Designing a minibinder for a bacterial histidine phosphatase

The target, a bacterial histidine phosphatase family protein: MQPFLFLRHGQSTANRDGVIAGSTDAALTELGEAQAREAAAALAGSGIRRIVASPLSRALRTAEAVADALGLPVETDAGLVERDWGVLEGQPLAARDGYFTNPEGGESWEAFRDRAWAACQPIIAAGPAPLARPSPVLIVAHAGIMRVLRDRLGLDFEAKGVANALPMRFTPPDSAGLPWTLEPVTKLQPEPASTPVIV

The starting design, an 86-residue minibinder: HLSAKERQREALKAQLARVADQVYGGDDTSKEESYIAGLRAVQIAEWNPGYYSEEELERIRALRERLEELIREKEGDGDDDDDDDD

The predicted pose of the binder on its target:
């Protein structure tokens, strides 16, 4: 598999207010819009060839800021929507009785995990043929999608979440069975150590 | 000489020092984008806490909180100018 990039949407009204959004279509705040523009600047020169976003407006608007800066279209995939938290949507984060408990009227962890992975896996696998220069896909989505990716790629999926609009790079291990690495995108990031072996 | 990762660490430390001077030096020139870029540098540093002493991590956390506060103040400033005139 090849490296890919992930971007959690900018601050939403639900983030600002400390409430659970899930599948509720909470909009970006003014800060969230500014974060999206700054993320687009940070991703300049990353070689992104494809942008796939959750259709929820907070993710789509974030993706559009990047797409505008890079001259790329945005594709959407409904499987990238945040976990449906059912009756907990709109409630304070403290109302959640642990991330892995199953909310009434929402998605179980397993149902969400399987849906999100079914969406992510072909996007990650559909990279260009392994050539001399990697050209990563960017996924623009939600904290829950990042958690599923961590789980499936051998990372600590219970670790602290990523900040709104902080671009992240997932890099495959050199050997099967080792965990992937996850780190913020920087302009000085060493790229050659992750150059894929041509298979 | 320094490896690519060591150069990144040194560049980040220099950027954090400039951000600290900006927010604690009293000369805030203050585009919201400047604070957001500073917040990104803080968030990158917090991703690799093993590169910093406990005292440095406390200062980085304080800088994050101050930047977040300054960003919130910038978002509030326009409301008075747009006031209740209909």
């Amino acid at each position: 598999m090849q490296p890919f990039l992930f971007l959690r949407h900018g601050q939403s009204t639900a983030n600002r207010d400390g409430v659970i959004a899930g599948s509720t279509d909470a909009a970006l705040t003014e800060l969230g819009e500014a974060q999206a523009r700054e993320a687009a600047a940070a991703l300049a020169g990353s070689g992104i060839r494809r942008i796939v976003a959750s259709p929820l407006s907070r993710a789509l608007r974030t993706a559009e800021a990047v797409a505008d800066a890079l001259g790329l279209p945005v594709e959407t995939d409904a499987g990238l929507v945040e976990r449906d938290w059912g009756v907990l949507e709109g409630q304070p984060l403290a109302a959640r009785d642990g991330y892995f408990t199953n909310p009434e009227g929402g998605e179980s962890w397993e149902a969400f995990r399987d849906r999100a992975w079914a969406a992510c896996q072909p996007i990650i696998a559909a990279g260009p043929a392994p050539l001399a220069r990697p050209s990563p896909v960017l996924i623009v989505a939600h904290a829950g999608i990042m958690r599923v990716l961590r789980d499936r790629l051998g990372l600590d999926f219970e670790a602290k979440g990523v900040a709104n609009a902080l671009p992240m790079r997932f890099t495959p291990p050199d050997s099967a069975g080792l965990p992937w690495t996850l780190e913020p995108v920087t302009k000085l990031q060493p790229e050659p150590a992750s150059t894929p072996v041509i298979v | 000489h320094l490896s690519a990762k060591e150069r990144q660490r040194e560049a980040l430390k220099a950027q954090l020092a400039r951000v600290a001077d900006q927010v604690y030096g009293g000369d805030d020139t203050s585009k919201e984008e400047s604070y957001i870029a500073g917040l990104r540098a803080v968030q990158i540093a917090e991703w690799n806490p093993g590169y910093y002493s406990e005292e440095e991590l406390e200062r980085i956390r304080a800088l994050r909180e101050r930047l977040e506060e300054l960003i919130r103040e910038k978002e509030g400033d326009g409301d008075d100018d747009d006031d209740d005139d209909d």

The binder's second helix lies across two parts of the target: a helix bearing L31, A34, R37 and E38, and a largely nonpolar patch around V162, M168 and P184. Its first helix reaches target T186 and L188, its third meets target L31, and its sequence ends in an aspartate-rich tail. All structures and binding effects here are computed, not measured. Each variant is compared with the parent, the best design up to that point, and substitutions always refer to the binder.

Is the variant with E32F and R40E predicted to improve on the parent? No, it is a large step backward, with no reliable pose. In the parent, E32 only grazes target L31 and A34, while R40 packs against target E38 and A42 and forms a salt bridge with E38. Glutamate at 40 would turn that attraction into repulsion, a plausible cause, though F32 may contribute.

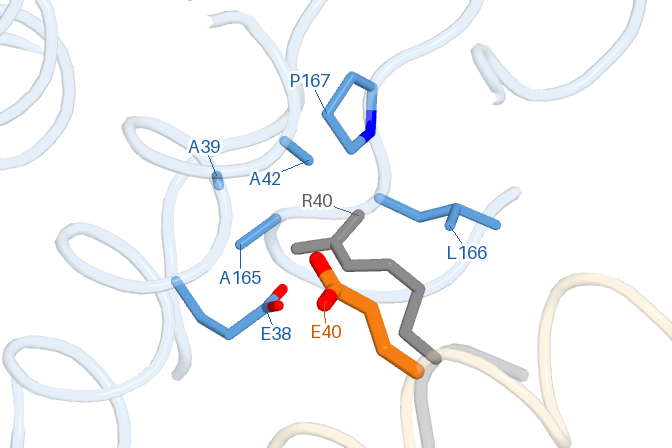
R40E near target E38, A42 and L166, with the variant laid onto the parent's pose, the old side chain gray, the new one orange and target residues blue. The close-ups each come from a single predicted structure, whose polar contacts are dashed; some don't hold up in repeat predictions, and the text doesn't count them.

Is the target expected to be bound less tightly after E32D and R40K? Yes, much less tightly, and the model cannot place the binder with confidence. Both charges are preserved, so charge alone does not explain it. Lysine may fit against target E38 differently from arginine, or aspartate, a poor helix former, may unsettle the second helix.

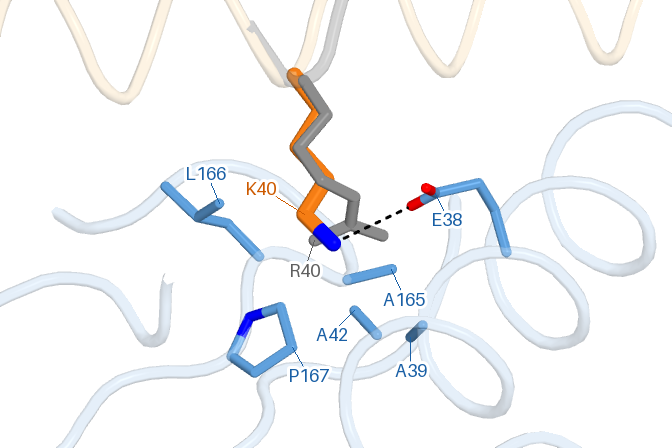
R40K beside target E38, A42 and L166.

Are A4E and E75T together predicted to be beneficial, detrimental or neutral? Beneficial, and this variant becomes the parent. A4 skimmed target L188 and P190, and E75 packed on target L31 and hydrogen-bonded to its backbone. Neither replacement keeps a steady contact. Instead the pose shifts: binder K5 forms a salt bridge with target E183, D77 settles against target L31, and R40 trades packing on target E38 and A42 for a hydrogen bond to the N164 backbone. The gain may come from this repositioning, and neither substitution can be credited alone.

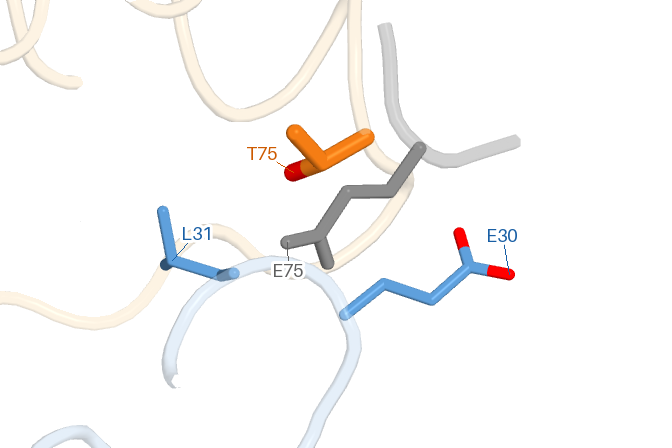
E75T near target E30 and L31.

Is predicted binding impaired by D85M and D86H? Yes, it is impaired, and the parent stays. Binder D85 had a salt bridge with target R96. D86 sat in a pocket, forming a salt bridge with target R8, hydrogen-bonding to H9, N15 and R58, and packing against H142. In the shifted pose, M85 retains packing and a backbone hydrogen bond with target R96, while H86 rests only on target L93. This arginine- and histidine-lined pocket probably favors carboxylates, much as it would a phosphate.

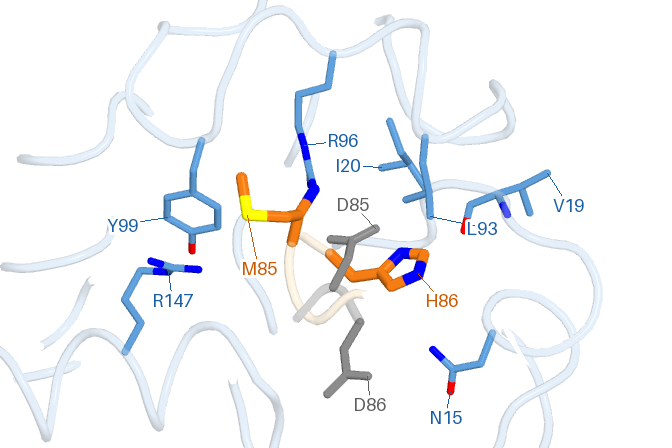
D85M and D86H with target N15, L93, R96 and R147.

Do E46R and W47I make a better predicted binder than the parent? No, a far worse one, with no dependable pose. E46 had just a glancing contact with target K160. W47, however, covered target V162, M168, L182, E183 and P184 and hydrogen-bonded to the L182 backbone. Isoleucine has neither the broad ring nor its NH donor, which makes it the likelier culprit, although R46 also brings positive charge near target K160.

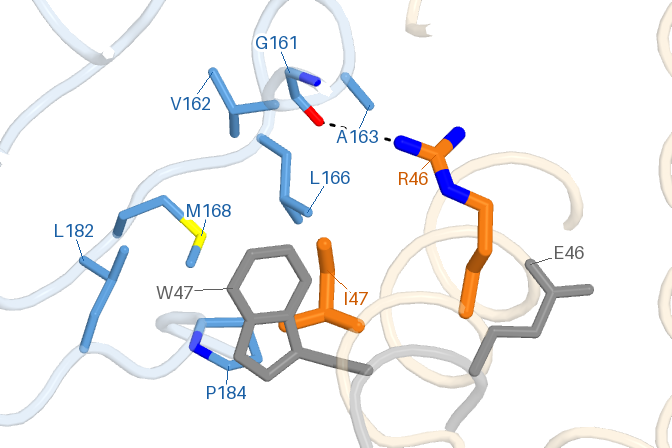
E46R and W47I by target V162, M168, L182 and P184.

Will the modelled hold on the target loosen after E32A and I44W? Yes, it loosens. A32 hardly reaches target A34, where E32 had packed, and W44 contacts the same target P184 and T186 as isoleucine did. Some packing appears elsewhere, including binder Q43 on target L166, and binder K5 loses its salt bridge. The larger ring finds no new partner, but the contacts do not settle which substitution is costly.

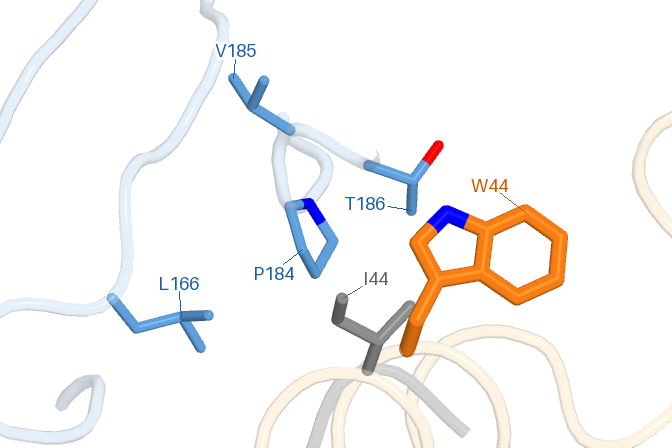
I44W against target L166, P184 and T186.

Which label fits the prediction for I36Y with W47Y: beneficial, detrimental or neutral? Strongly detrimental, and no convincing pose emerges. I36 nestled among target L31, A34, Q35 and E38, where a tyrosine ring may be too bulky. At 47, tyrosine stays aromatic but is unlikely to reproduce both tryptophan's coverage and its hydrogen bond to target L182. Either change could be responsible.

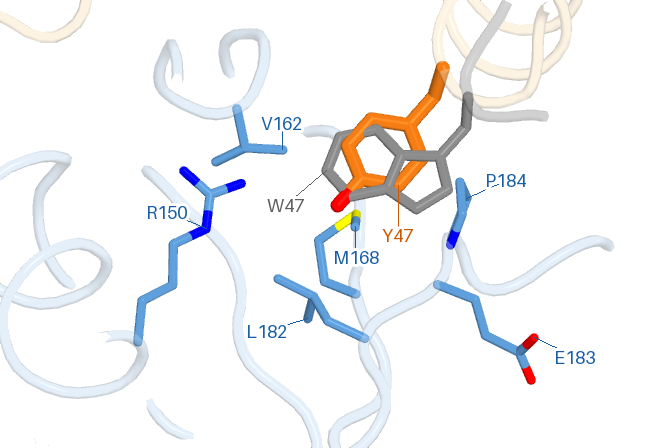
W47Y among target V162, M168, L182 and P184.

Do Q22R and R59E harm computed binding? No, it is roughly preserved, and the parent is kept. Neither original residue had a stable target contact. R22 now brushes target S194, and E59 finds no partner. Peripheral positions seem to tolerate charge changes, and the accompanying loss of binder D84's salt bridge with target R96 brings no clear penalty.

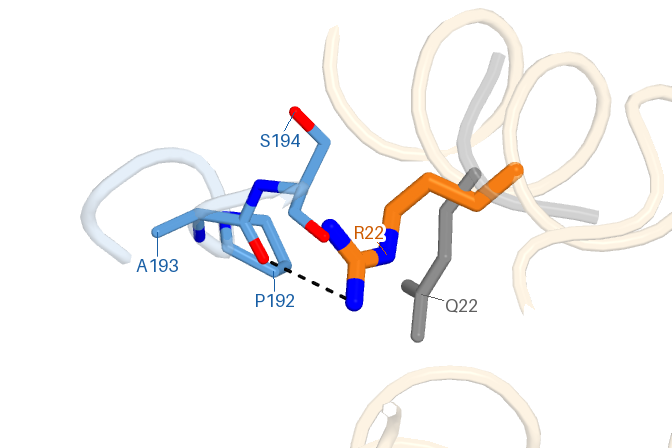
Q22R near target P192, A193 and S194.

Is the variant with Q8F and E32D expected to outperform the parent? No, it falls far behind. Binder Q8 hydrogen-bonded to target T186, whereas F8 packs on T186 and L188 without that bond. D32 loses the packing on target A34, and the salt bridges from binder K5 and D84 disappear. Both variants carrying E32D fare very poorly, which casts suspicion on aspartate in this helix, though neither tests it alone.

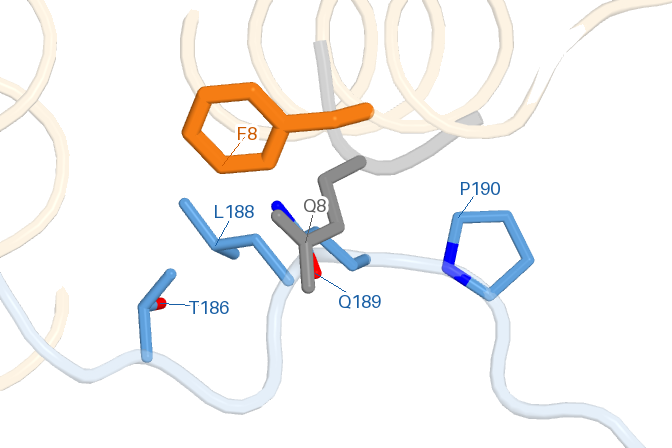
Q8F beside target T186, L188 and P190.

Is the target predicted to be held less tightly after E32L and G78P? No, more tightly, and this is the new parent. L32 packs on target A34 as glutamate did, but offers a nonpolar, helix-friendly side chain to a nonpolar neighbor. P78 lightly touches target R16, where glycine had no lasting contact, and may stiffen the start of the tail. Binder R40 also exchanges its bond to target N164 for packing on A42. Better matching, a stiffer tail or both could explain the gain.

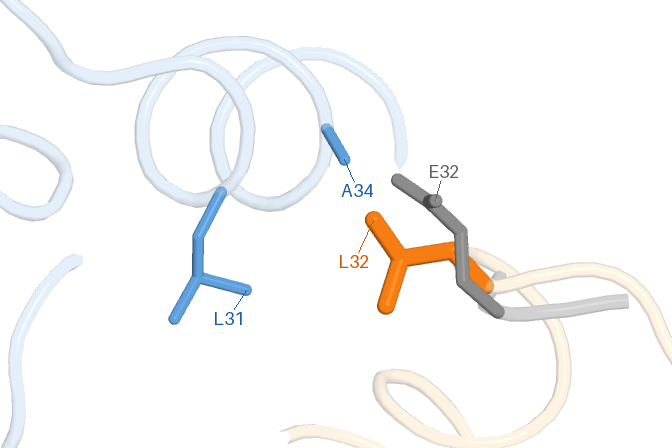
E32L next to target L31 and A34.

Is the expected effect of Q15L and I36F beneficial, detrimental or neutral? Severely detrimental, leaving the pose uncertain. Binder Q15 was only at the fringe of target L188, while I36 fitted against target L31, A34, Q35 and E38. Both aromatic replacements at 36 now accompany large predicted losses, suggesting that this spot needs a compact side chain, although each came with another substitution.

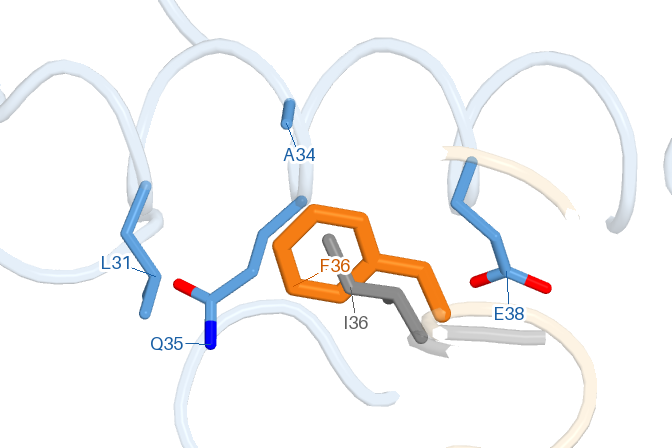
I36F among target L31, A34, Q35 and E38.

Is predicted binding weakened by D79V and D83S? Not at all; it is enhanced, and both pass into the parent. V79 grazes target L31, where aspartate had no steady partner. S83 brushes target R8 and A143, while D83 brushed R8 and L93. Binder D77 also regains packing on target L31. These small differences explain little, but shedding two weakly engaged charges may ease repulsion within the tail.

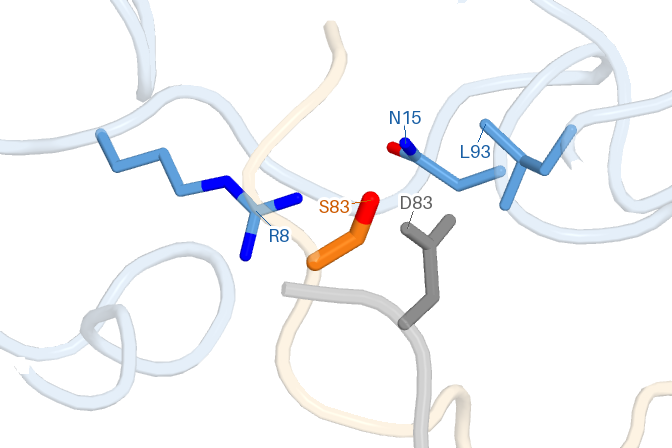
D83S near target R8, N15 and L93.

Are D21V and S83N predicted to be an advance on the parent? No, the two designs are roughly equal, so the parent stands. Position 21 stays clear of the target with either residue, and N83 makes the same faint contacts as serine with target R8 and A143. Binder D85 loses its packing on target L93. Either small, neutral polar residue appears acceptable at 83.

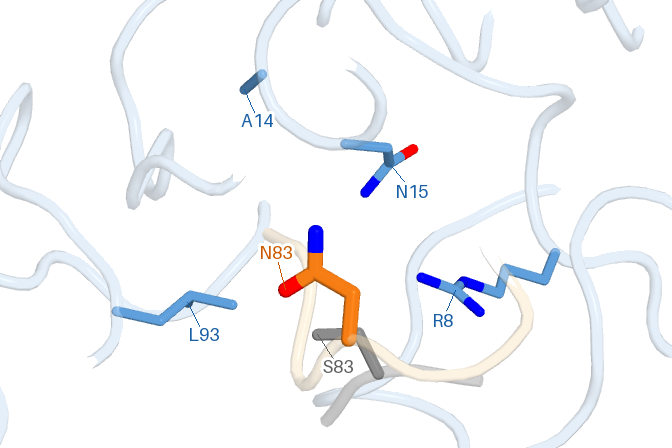
S83N near target R8, N15 and L93.

Will computed binding be less tight after E10I and R40L? No, about equally tight, and neither is carried forward. I10 loses a marginal contact with target P196. L40 gives up the salt bridge with target E38 and the contact with A42, yet still packs on E38 and L166. The bridge therefore seems dispensable in this parent. The earlier R40E and R40K results may reflect repulsion, poorer packing or the accompanying changes at 32.

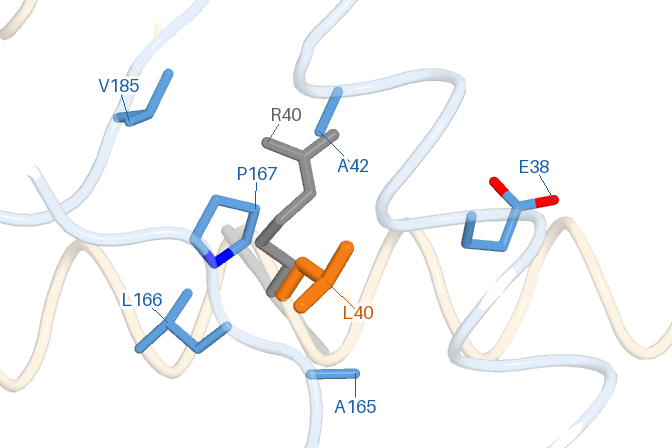
R40L beside target E38, A42 and L166.

How should the prediction for K5Q and A17R be labeled: beneficial, detrimental or neutral? Neutral, leaving the parent in place. Q5 drops the salt bridge with target E183, and R17 lacks alanine's slight contact with target P196 and V197. The K5 bridge probably contributes little, as is common for exposed ion pairs, so its loss is a weak explanation for earlier setbacks.

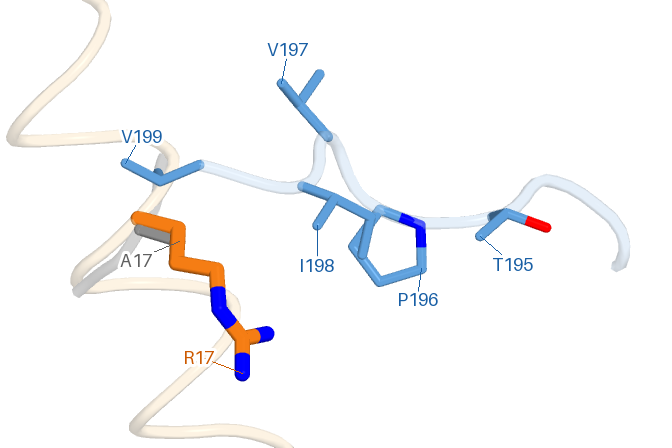
A17R near target P196, V197 and I198.

Does modelled binding suffer from Y52H and D82E? No, it is essentially unchanged, and the parent is retained. Neither tyrosine nor histidine at 52 engages the target steadily. Binder D82 skimmed target R8 and K160, and the longer glutamate skims only K160, while binder D77 slips off target L31. Both substituted positions appear to matter little to the interface.

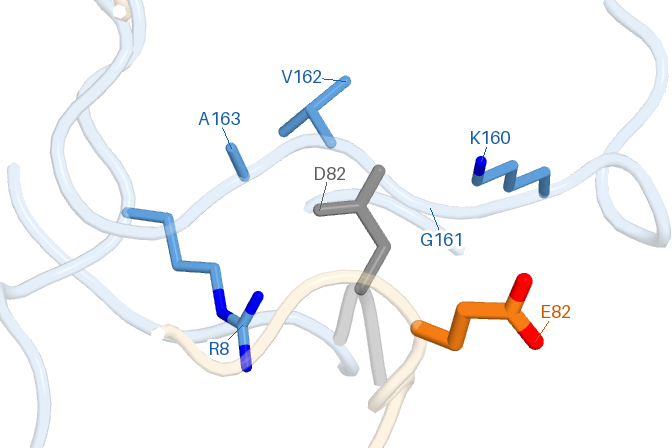
D82E near target R8, K160 and V162.

The best design overall carries A4E, E32L, E75T, G78P, D79V and D83S. It is predicted to bind far better than the start, with a confidently modelled interface.

Its sequence: HLSEKERQREALKAQLARVADQVYGGDDTSKLESYIAGLRAVQIAEWNPGYYSEEELERIRALRERLEELIREKTGDPVDDDSDDD

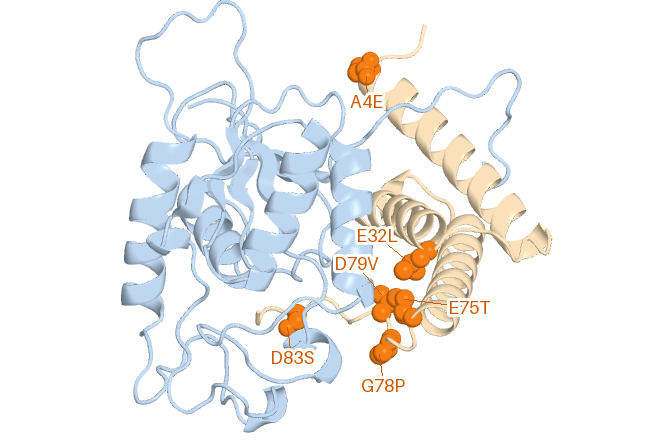
The whole final complex, with the target pale blue, the binder pale orange and side chains that differ from the start as orange spheres.

The predictions favor a binder anchored by its second helix and the tip of its tail. On the helix, they favor tryptophan at 47 over target V162, M168 and P184, compact isoleucines at 36 and 44, and leucine at 32 against target A34. Position 40 can be arginine or leucine, packing on target E38 and L166. In the tail, they favor aspartates at 85 and 86, facing target R96 and the pocket of R8, H9, R58 and H142, with fewer charges and a proline in the preceding stretch.

They argue against aromatics at 36, tryptophan at 44, aspartate at 32, an acid at 40, and replacing W47 or the terminal aspartates. Because every variant changes two residues, these preferences remain inferences about where this target most needs a match in shape and charge.